# Mutating a minibinder against an Acer pectinesterase inhibitor domain-containing protein

The target is a pectinesterase inhibitor domain-containing protein from Acer, possibly just one domain of it.

Target sequence: MDSHFQRHVLIQMTIFFFLFIHSLPSTNANLIDDACNVFKDPRSCISALKQDPKIISAPDFKTLAKNAVRFAISNSTDSKNFIQDMAQKSTEPTLKKALESCLSERGYGYVIRDFKIVLREIDEDPESASYDAMVAQDGAQYCEETLASSGLKVDSVTTRNDYVKLYSIVCSAVMDKI

Starting minibinder, 75 residues: MRLTFEEINRLLFRAFKRALKRAERRGDAGYEVLFRIYQAAVEEAFRLYAEGKLGEREEVEAFLEELERRFEARR

The predicted pose of the binder on its target:
């Protein structure tokens, strides 16, 4: 068997392999990109979903959505603890009362409870999960409004409320993919 | 019978989802533009609801018709 025949067989196998690879859908590499493609500017969505290795490594959209909601719960709980520590250390009565309102069942109590409801809904009712994820941010908005109505602006709390709003939006959008 | 705000907000959200689907099919505006319209509608609806001006079926239907016009105008 001459070397010319072997080169032709190798070239044909290489071309076929190359074409086959290029026609395969990319699954894990594209899940976050696909989850975020509803956004004209997907950068915040992508950054949010890349915060947790369990989201990055998700094998499908349903697992991705569940892990995103689990991270939203964890992030919101950390933010509640941050605000609770600030309220405990505050000696100014107006600020302390506003921070305590942030911690209430209208504030971060609502945020966390609502994200936990989303997690229970994903398997059976993704439309309700999408809605409940979207309204989870209402507790962060209540916190900002309570501070503002008292004439207060606390940048570190605003930053944490903005993360709640981001995960609320992102989690709501990802439900449309499952 | 009057709708609760929760029921109204679910209807606003469904309208937003329909607008997103129409925009996607047209290759048109992204989430951000339609979301701002949706958020403004929720805020206005809550104010009207709290004032007793939004809750009857006819009132909610009119509000939703106007919201659909706002979504389409942003094309």
């Amino acid at each position: 068997m001459d070397s010319h025949f072997q080169r032709h067989v190798l070239i044909q196998m290489t071309i076929f392999f190359f074409l086959f690879i290029h026609s395969l859908p990319s699954t894990n590499a594209n899940l976050i990109d696909d989850a975020c493609n509803v956004f004209k500017d997907p950068r915040s969505c992508i950054s949010a979903l890349k915060q947790d290795p369990k989201i990055i490594s998700a094998p499908d959209f349903k697992t991705l959505a569940k892990n995103a909601v689990r991270f939203a719960i964890s992030n919101s709980t950390d933010s509640k603890n941050f605000i609770q520590d600030m309220a405990q250390k505050s000696t100014e009565p107006t600020l302390k009362k506003a921070l305590e309102s942030c911690l209430s069942e209208r504030g971060y109590g609502y945020v966390i409870r609502d994200f936990k409801i989303v997690l229970r809904e994903i398997d059976e009712d993704p439309e309700s999960a999408s809605y409940d994820a979207m309204v989870a941010q209402d507790g962060a908005q209540y916190c900002e409004e309570t501070l503002a109505s008292s004439g207060l602006k606390v940048d570190s709390v605003t930053t944490r409320n903005d993360y709640v709003k981001l995960y609320s939006i992102v989690c709501s959008a990802v439900m449309d993919k499952i | 019978m009057r709708l609760t705000f929760e029921e109204i907000n679910r209807l606003l959200f469904r309208a937003f989802k329909r607008a997103l689907k129409r925009a996607e099919r047209r290759g048109d505006a992204g989430y951000e533009v339609l979301f701002r319209i949706y958020q403004a509608a929720v805020e206005e609806a809550f104010r009207l609801y709290a004032e007793g001006k939004l809750g009857e079926r006819e009132e909610v239907e009119a509000f939703l018709e106007e919201l659909e016009r706002r979504f389409e105008a942003r094309r």

All structures and outcomes here are computed predictions, and none has been measured in an experiment.

1. E24L, in the binder's first helix, ranks far worse than the starting design, which remains the baseline. E24 has no steady partner, whereas the leucine lies against target V38 and F39 and makes a backbone hydrogen bond with target K40. However, the binder shifts, gaining contacts with target M134, Q137 and S172 while its E6 and R10 let go of target Y131. The new hydrophobic contact seems to come at the price of a poorer overall fit.

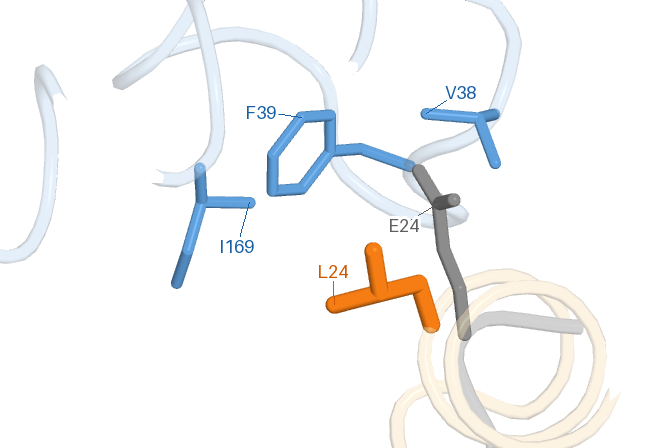
E24L near target V38, F39 and I169, with the old binder laid onto the new pose, the old side chain gray, the new one orange and target residues blue. Throughout, dashed lines are the polar contacts of just the one model drawn; the description keeps to bonds found in a majority of the models.

2. With F13P, in the middle of helix 1, computed binding goes down sharply. The phenylalanine rests on target S130, Y131 and M134, while the proline variant cannot be placed reliably on the target. Proline removes the aromatic surface and lacks the backbone NH that a helix needs, so both packing and helix shape may suffer.

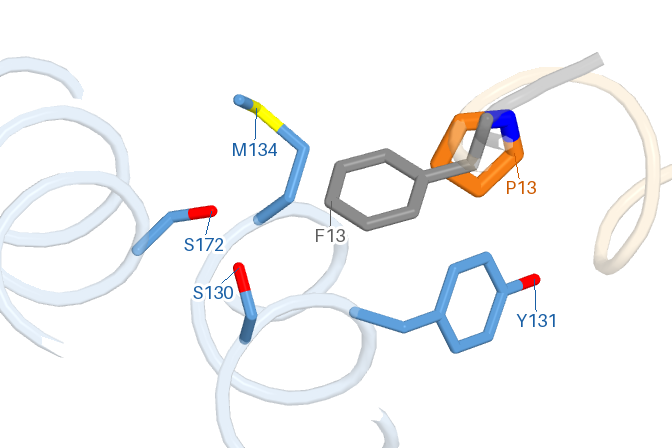
F13P laid onto the earlier design's pose, beside target S130, Y131, M134 and S172.

3. N9R, also in helix 1, is predicted to strengthen binding. The asparagine touches target Y131 and hydrogen-bonds to it. Arginine gives up that bond but keeps the packing, extends to target V135 and forms a salt bridge with target D138. Its length probably lets it cover nonpolar surface while bringing a positive charge to the aspartate. N9R joins the baseline.

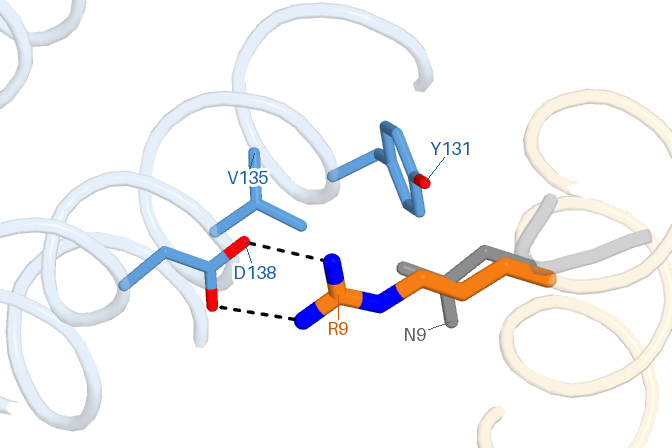
N9R with target Y131, V135 and D138.

4. E24L, now on the R9 background, ranks worse. In this baseline, binder E24 forms a salt bridge with target K177, which leucine trades for contacts with target V38, F39 and K40. The binder moves again: its R10 pairs with target D125 and E127, but its E6 leaves Y131 and its R9 leaves V135. The gains apparently fail to repay the lost bridge and the displacement.

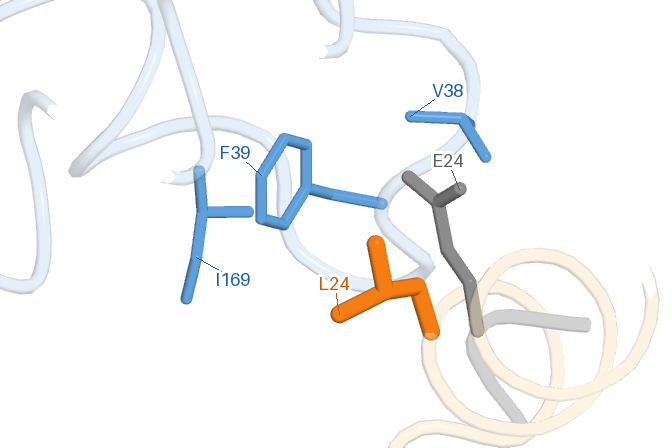
E24L near target V38, F39 and I169, with the old binder superimposed on the new pose.

5. Pairing E6D in helix 1 with E72R in helix 3 leaves computed binding about the same, so neither is kept. The shorter aspartate still hydrogen-bonds to target Y131 but no longer packs against it. Binder position 72 makes no lasting contact with the target with either charge.

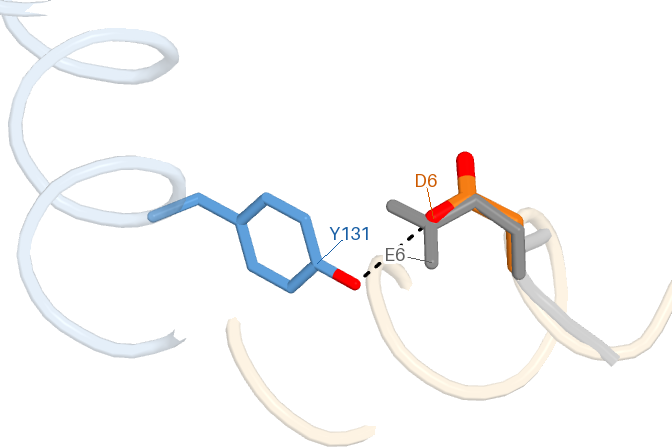
E6D beside target Y131.

6. E6S ranks about level with the baseline, which keeps E6. Serine only grazes target Y131, giving up the glutamate's hydrogen bond as well as its packing. Together with round 5, this suggests that those contacts contribute little, however convincing they look in a structure.

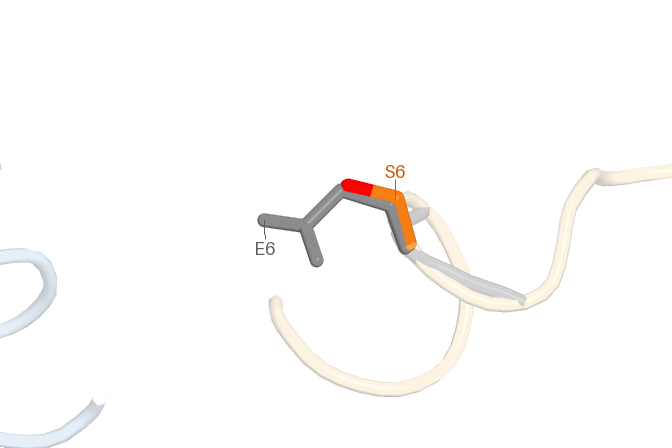
E6S with the old binder laid onto the new pose and no target residue near enough to draw.

7. F16Y, in helix 1, is predicted to destabilize the complex severely. Either ring only brushes target M134. Elsewhere, binder A29 gains packing against target K40 and binder E6 loses its hold on Y131, a loss that cost little in round 6. The contacts do not explain so large a drop, though the added hydroxyl may be poorly accommodated.

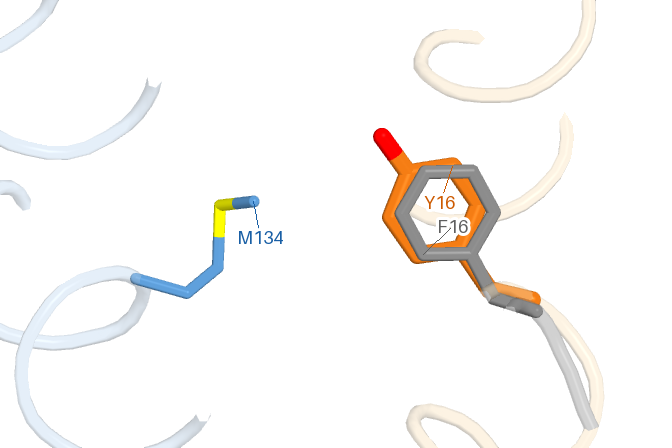
F16Y next to target M134.

8. A29F, in the loop after helix 1, and Y31E, in helix 2, together rank far worse. F29 packs against target N37, V38 and K40, replacing alanine's backbone hydrogen bond to K40. E31 still touches target V38 and F39, but loses the tyrosine's contact with I169 and its backbone bond to V38. Binder E32 also loses contacts along target F39 to D41. A charge on this hydrophobic patch is a plausible cause, although the two mutations cannot be separated here.

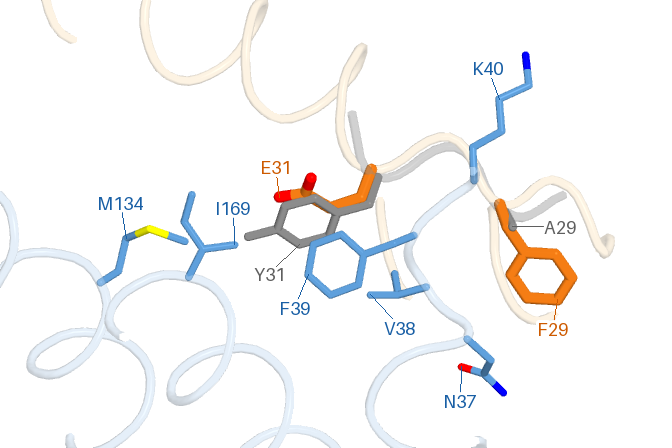
Y31E and A29F among target N37, V38, F39, K40, M134 and I169.

9. Y31R alone is predicted to weaken binding greatly. Where tyrosine sits against target V38, F39 and I169, the arginine variant yields no dependable binding arrangement. Those target side chains are all nonpolar, so the patch probably tolerates a positive charge poorly, as round 8 hints for a negative one.

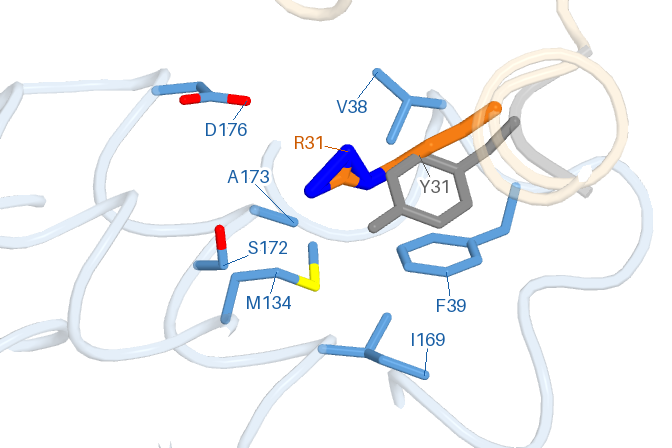
Y31R with nearby target residues, including V38, F39, I169 and D176.

10. Computed binding falls steeply with E32R, in helix 2. The glutamate lies along target F39 and K40 and hydrogen-bonds to the backbone of K40 and D41, whereas arginine hardly reaches D41. A carboxylate can accept hydrogen bonds from backbone NH groups and arginine's side chain cannot, which likely explains the lost grip on this target loop.

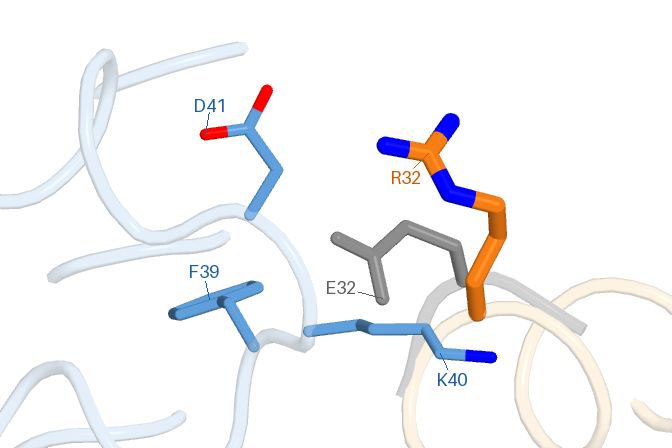
E32R beside target F39, K40 and D41.

11. The helix 1 combination of R10M and E24L ranks worse. Methionine packs against target Y131 as the arginine does, and binder R14 gains packing against target E127. L24 touches target V38 but forfeits the salt bridge to K177. The result fits the earlier E24L rounds, though the share due to R10M is unknown.

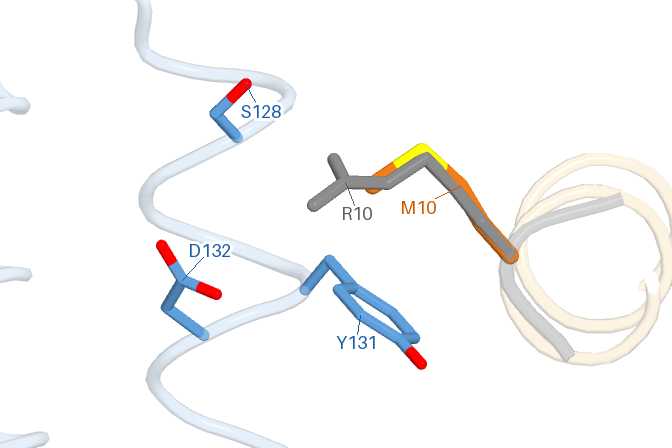
R10M with target S128, Y131 and D132.

12. F16V plus A29Q is predicted to destabilize the complex markedly. Valine loses even the light touch of F16 on target M134. In the binder's loop, glutamine merely skims target V38, F39 and K40, without alanine's backbone bond to K40. A gap left by the ring or crowding at the loop could each be responsible.

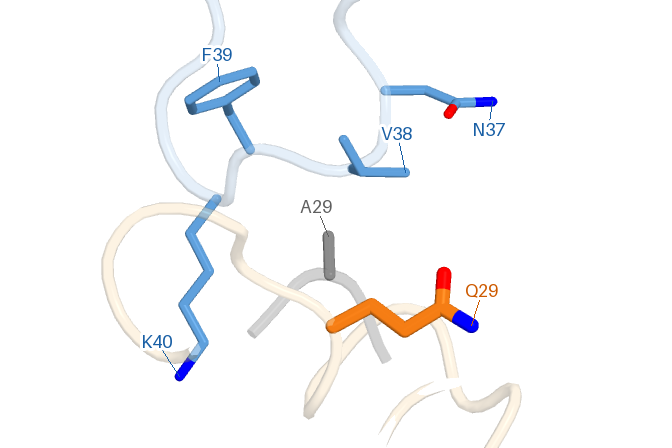
A29Q near target N37, V38, F39 and K40.

13. F13W and Y31W together send computed binding far down. W13 keeps the phenylalanine's partners and adds target E127, while binder E6 stops packing against Y131. W31 still covers target V38, F39 and I169, but its backbone hydrogen bond to V38 is gone. Larger rings can touch more of the target without fitting it better.

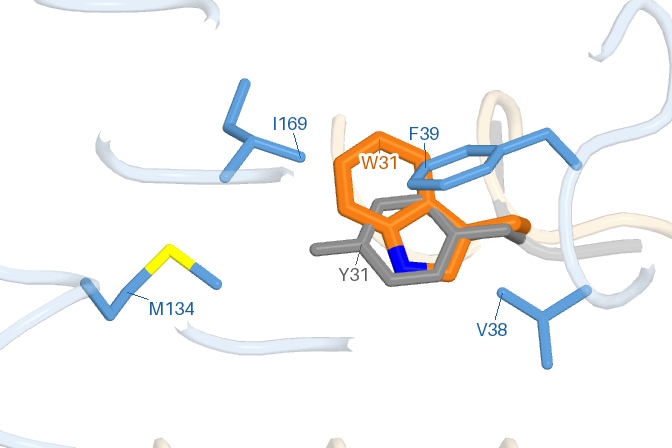
Y31W in the double mutant, with target V38, F39, M134 and I169.

14. Y31W on its own also ranks far worse, so the previous round says little about F13W. Tryptophan retains the hydrophobic partners but again lacks the backbone bond to target V38, and binder E32 loses its bond to the backbone of target D41. The bulky indole may push the start of helix 2 out of register with the target loop.

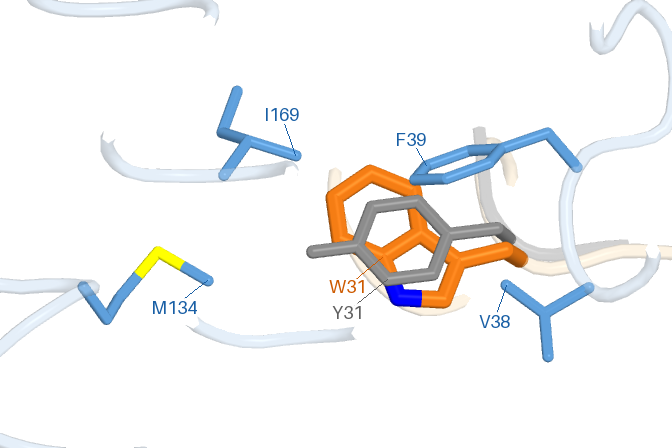
Y31W alone, with target V38, F39, M134 and I169.

15. Y31L with F35H, both in helix 2, is predicted to stabilize the complex. Leucine preserves the packing against target V38, F39 and I169 as well as the backbone bond to V38. Histidine keeps the phenylalanine's contacts with target M134 and I169. Binder K17 gains a hydrogen bond to target S172, and binder E24 and A29 settle against V38. Smaller side chains may let the binder sit closer, but neither mutation can be credited alone. Both join N9R in the baseline.

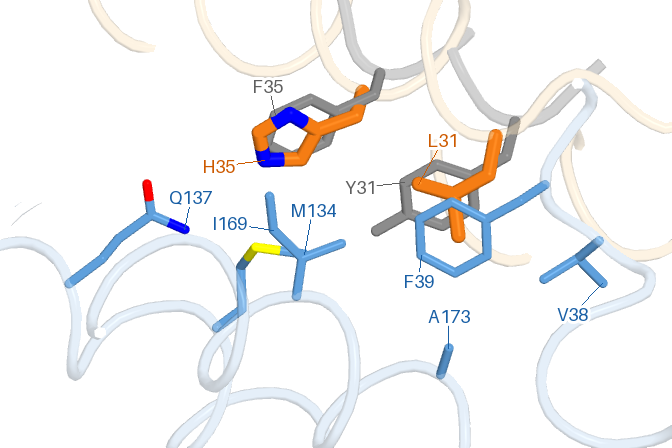
Y31L and F35H among target V38, F39, M134, Q137, I169 and A173.

16. R9S ranks far worse than this new baseline and is dropped. The arginine engages target Y131, V135 and D138, while the serine variant has no trustworthy placement. Serine is presumably too short to supply that packing and has no charge for the salt bridge, in keeping with round 3.

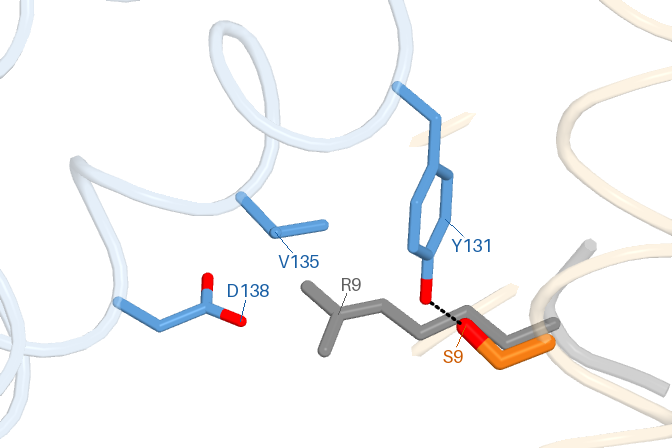
R9S with target Y131, V135 and D138.

The best design carries N9R, Y31L and F35H. It ranks far better than the start, and its interface is predicted with confidence.

Final sequence: MRLTFEEIRRLLFRAFKRALKRAERRGDAGLEVLHRIYQAAVEEAFRLYAEGKLGEREEVEAFLEELERRFEARR

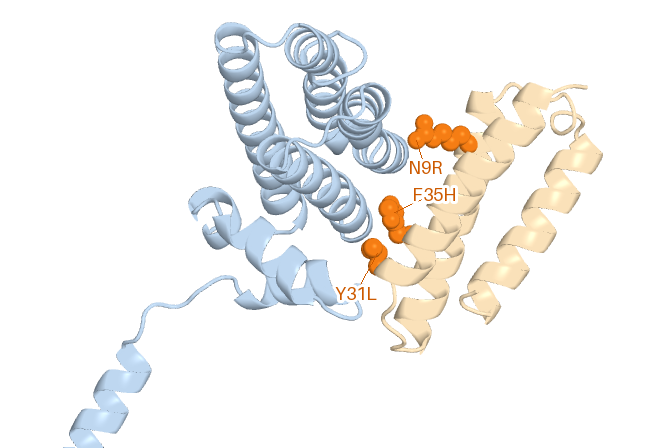
The whole final complex, with the target pale blue, the binder pale orange and the side chains that differ from the start as orange spheres.

On binder helix 1, the predictions favor a long, positive side chain at position 9, where arginine spans target Y131 and V135 to reach D138. They also favor keeping F13 against target S130, Y131 and M134, F16 beside M134, and E24 paired with K177. Binder R14 and K17 form modelled salt bridges with target E127 and D176, though neither is varied here, and position 6 tolerates smaller polar residues.

On helix 2, the favored residue at 31 is uncharged and moderately sized, covering target V38, F39 and I169 while preserving the backbone bond to V38. Leucine there, together with histidine at 35, ranks best. Position 32 favors glutamate to hydrogen-bond with the backbone of target K40 and D41.

The predictions argue against serine at binder position 9, proline at 13, tyrosine at 16, leucine at 24, a charge or tryptophan at 31, and arginine at 32. Larger residues at 29 are also suspect, although they appear only alongside other mutations.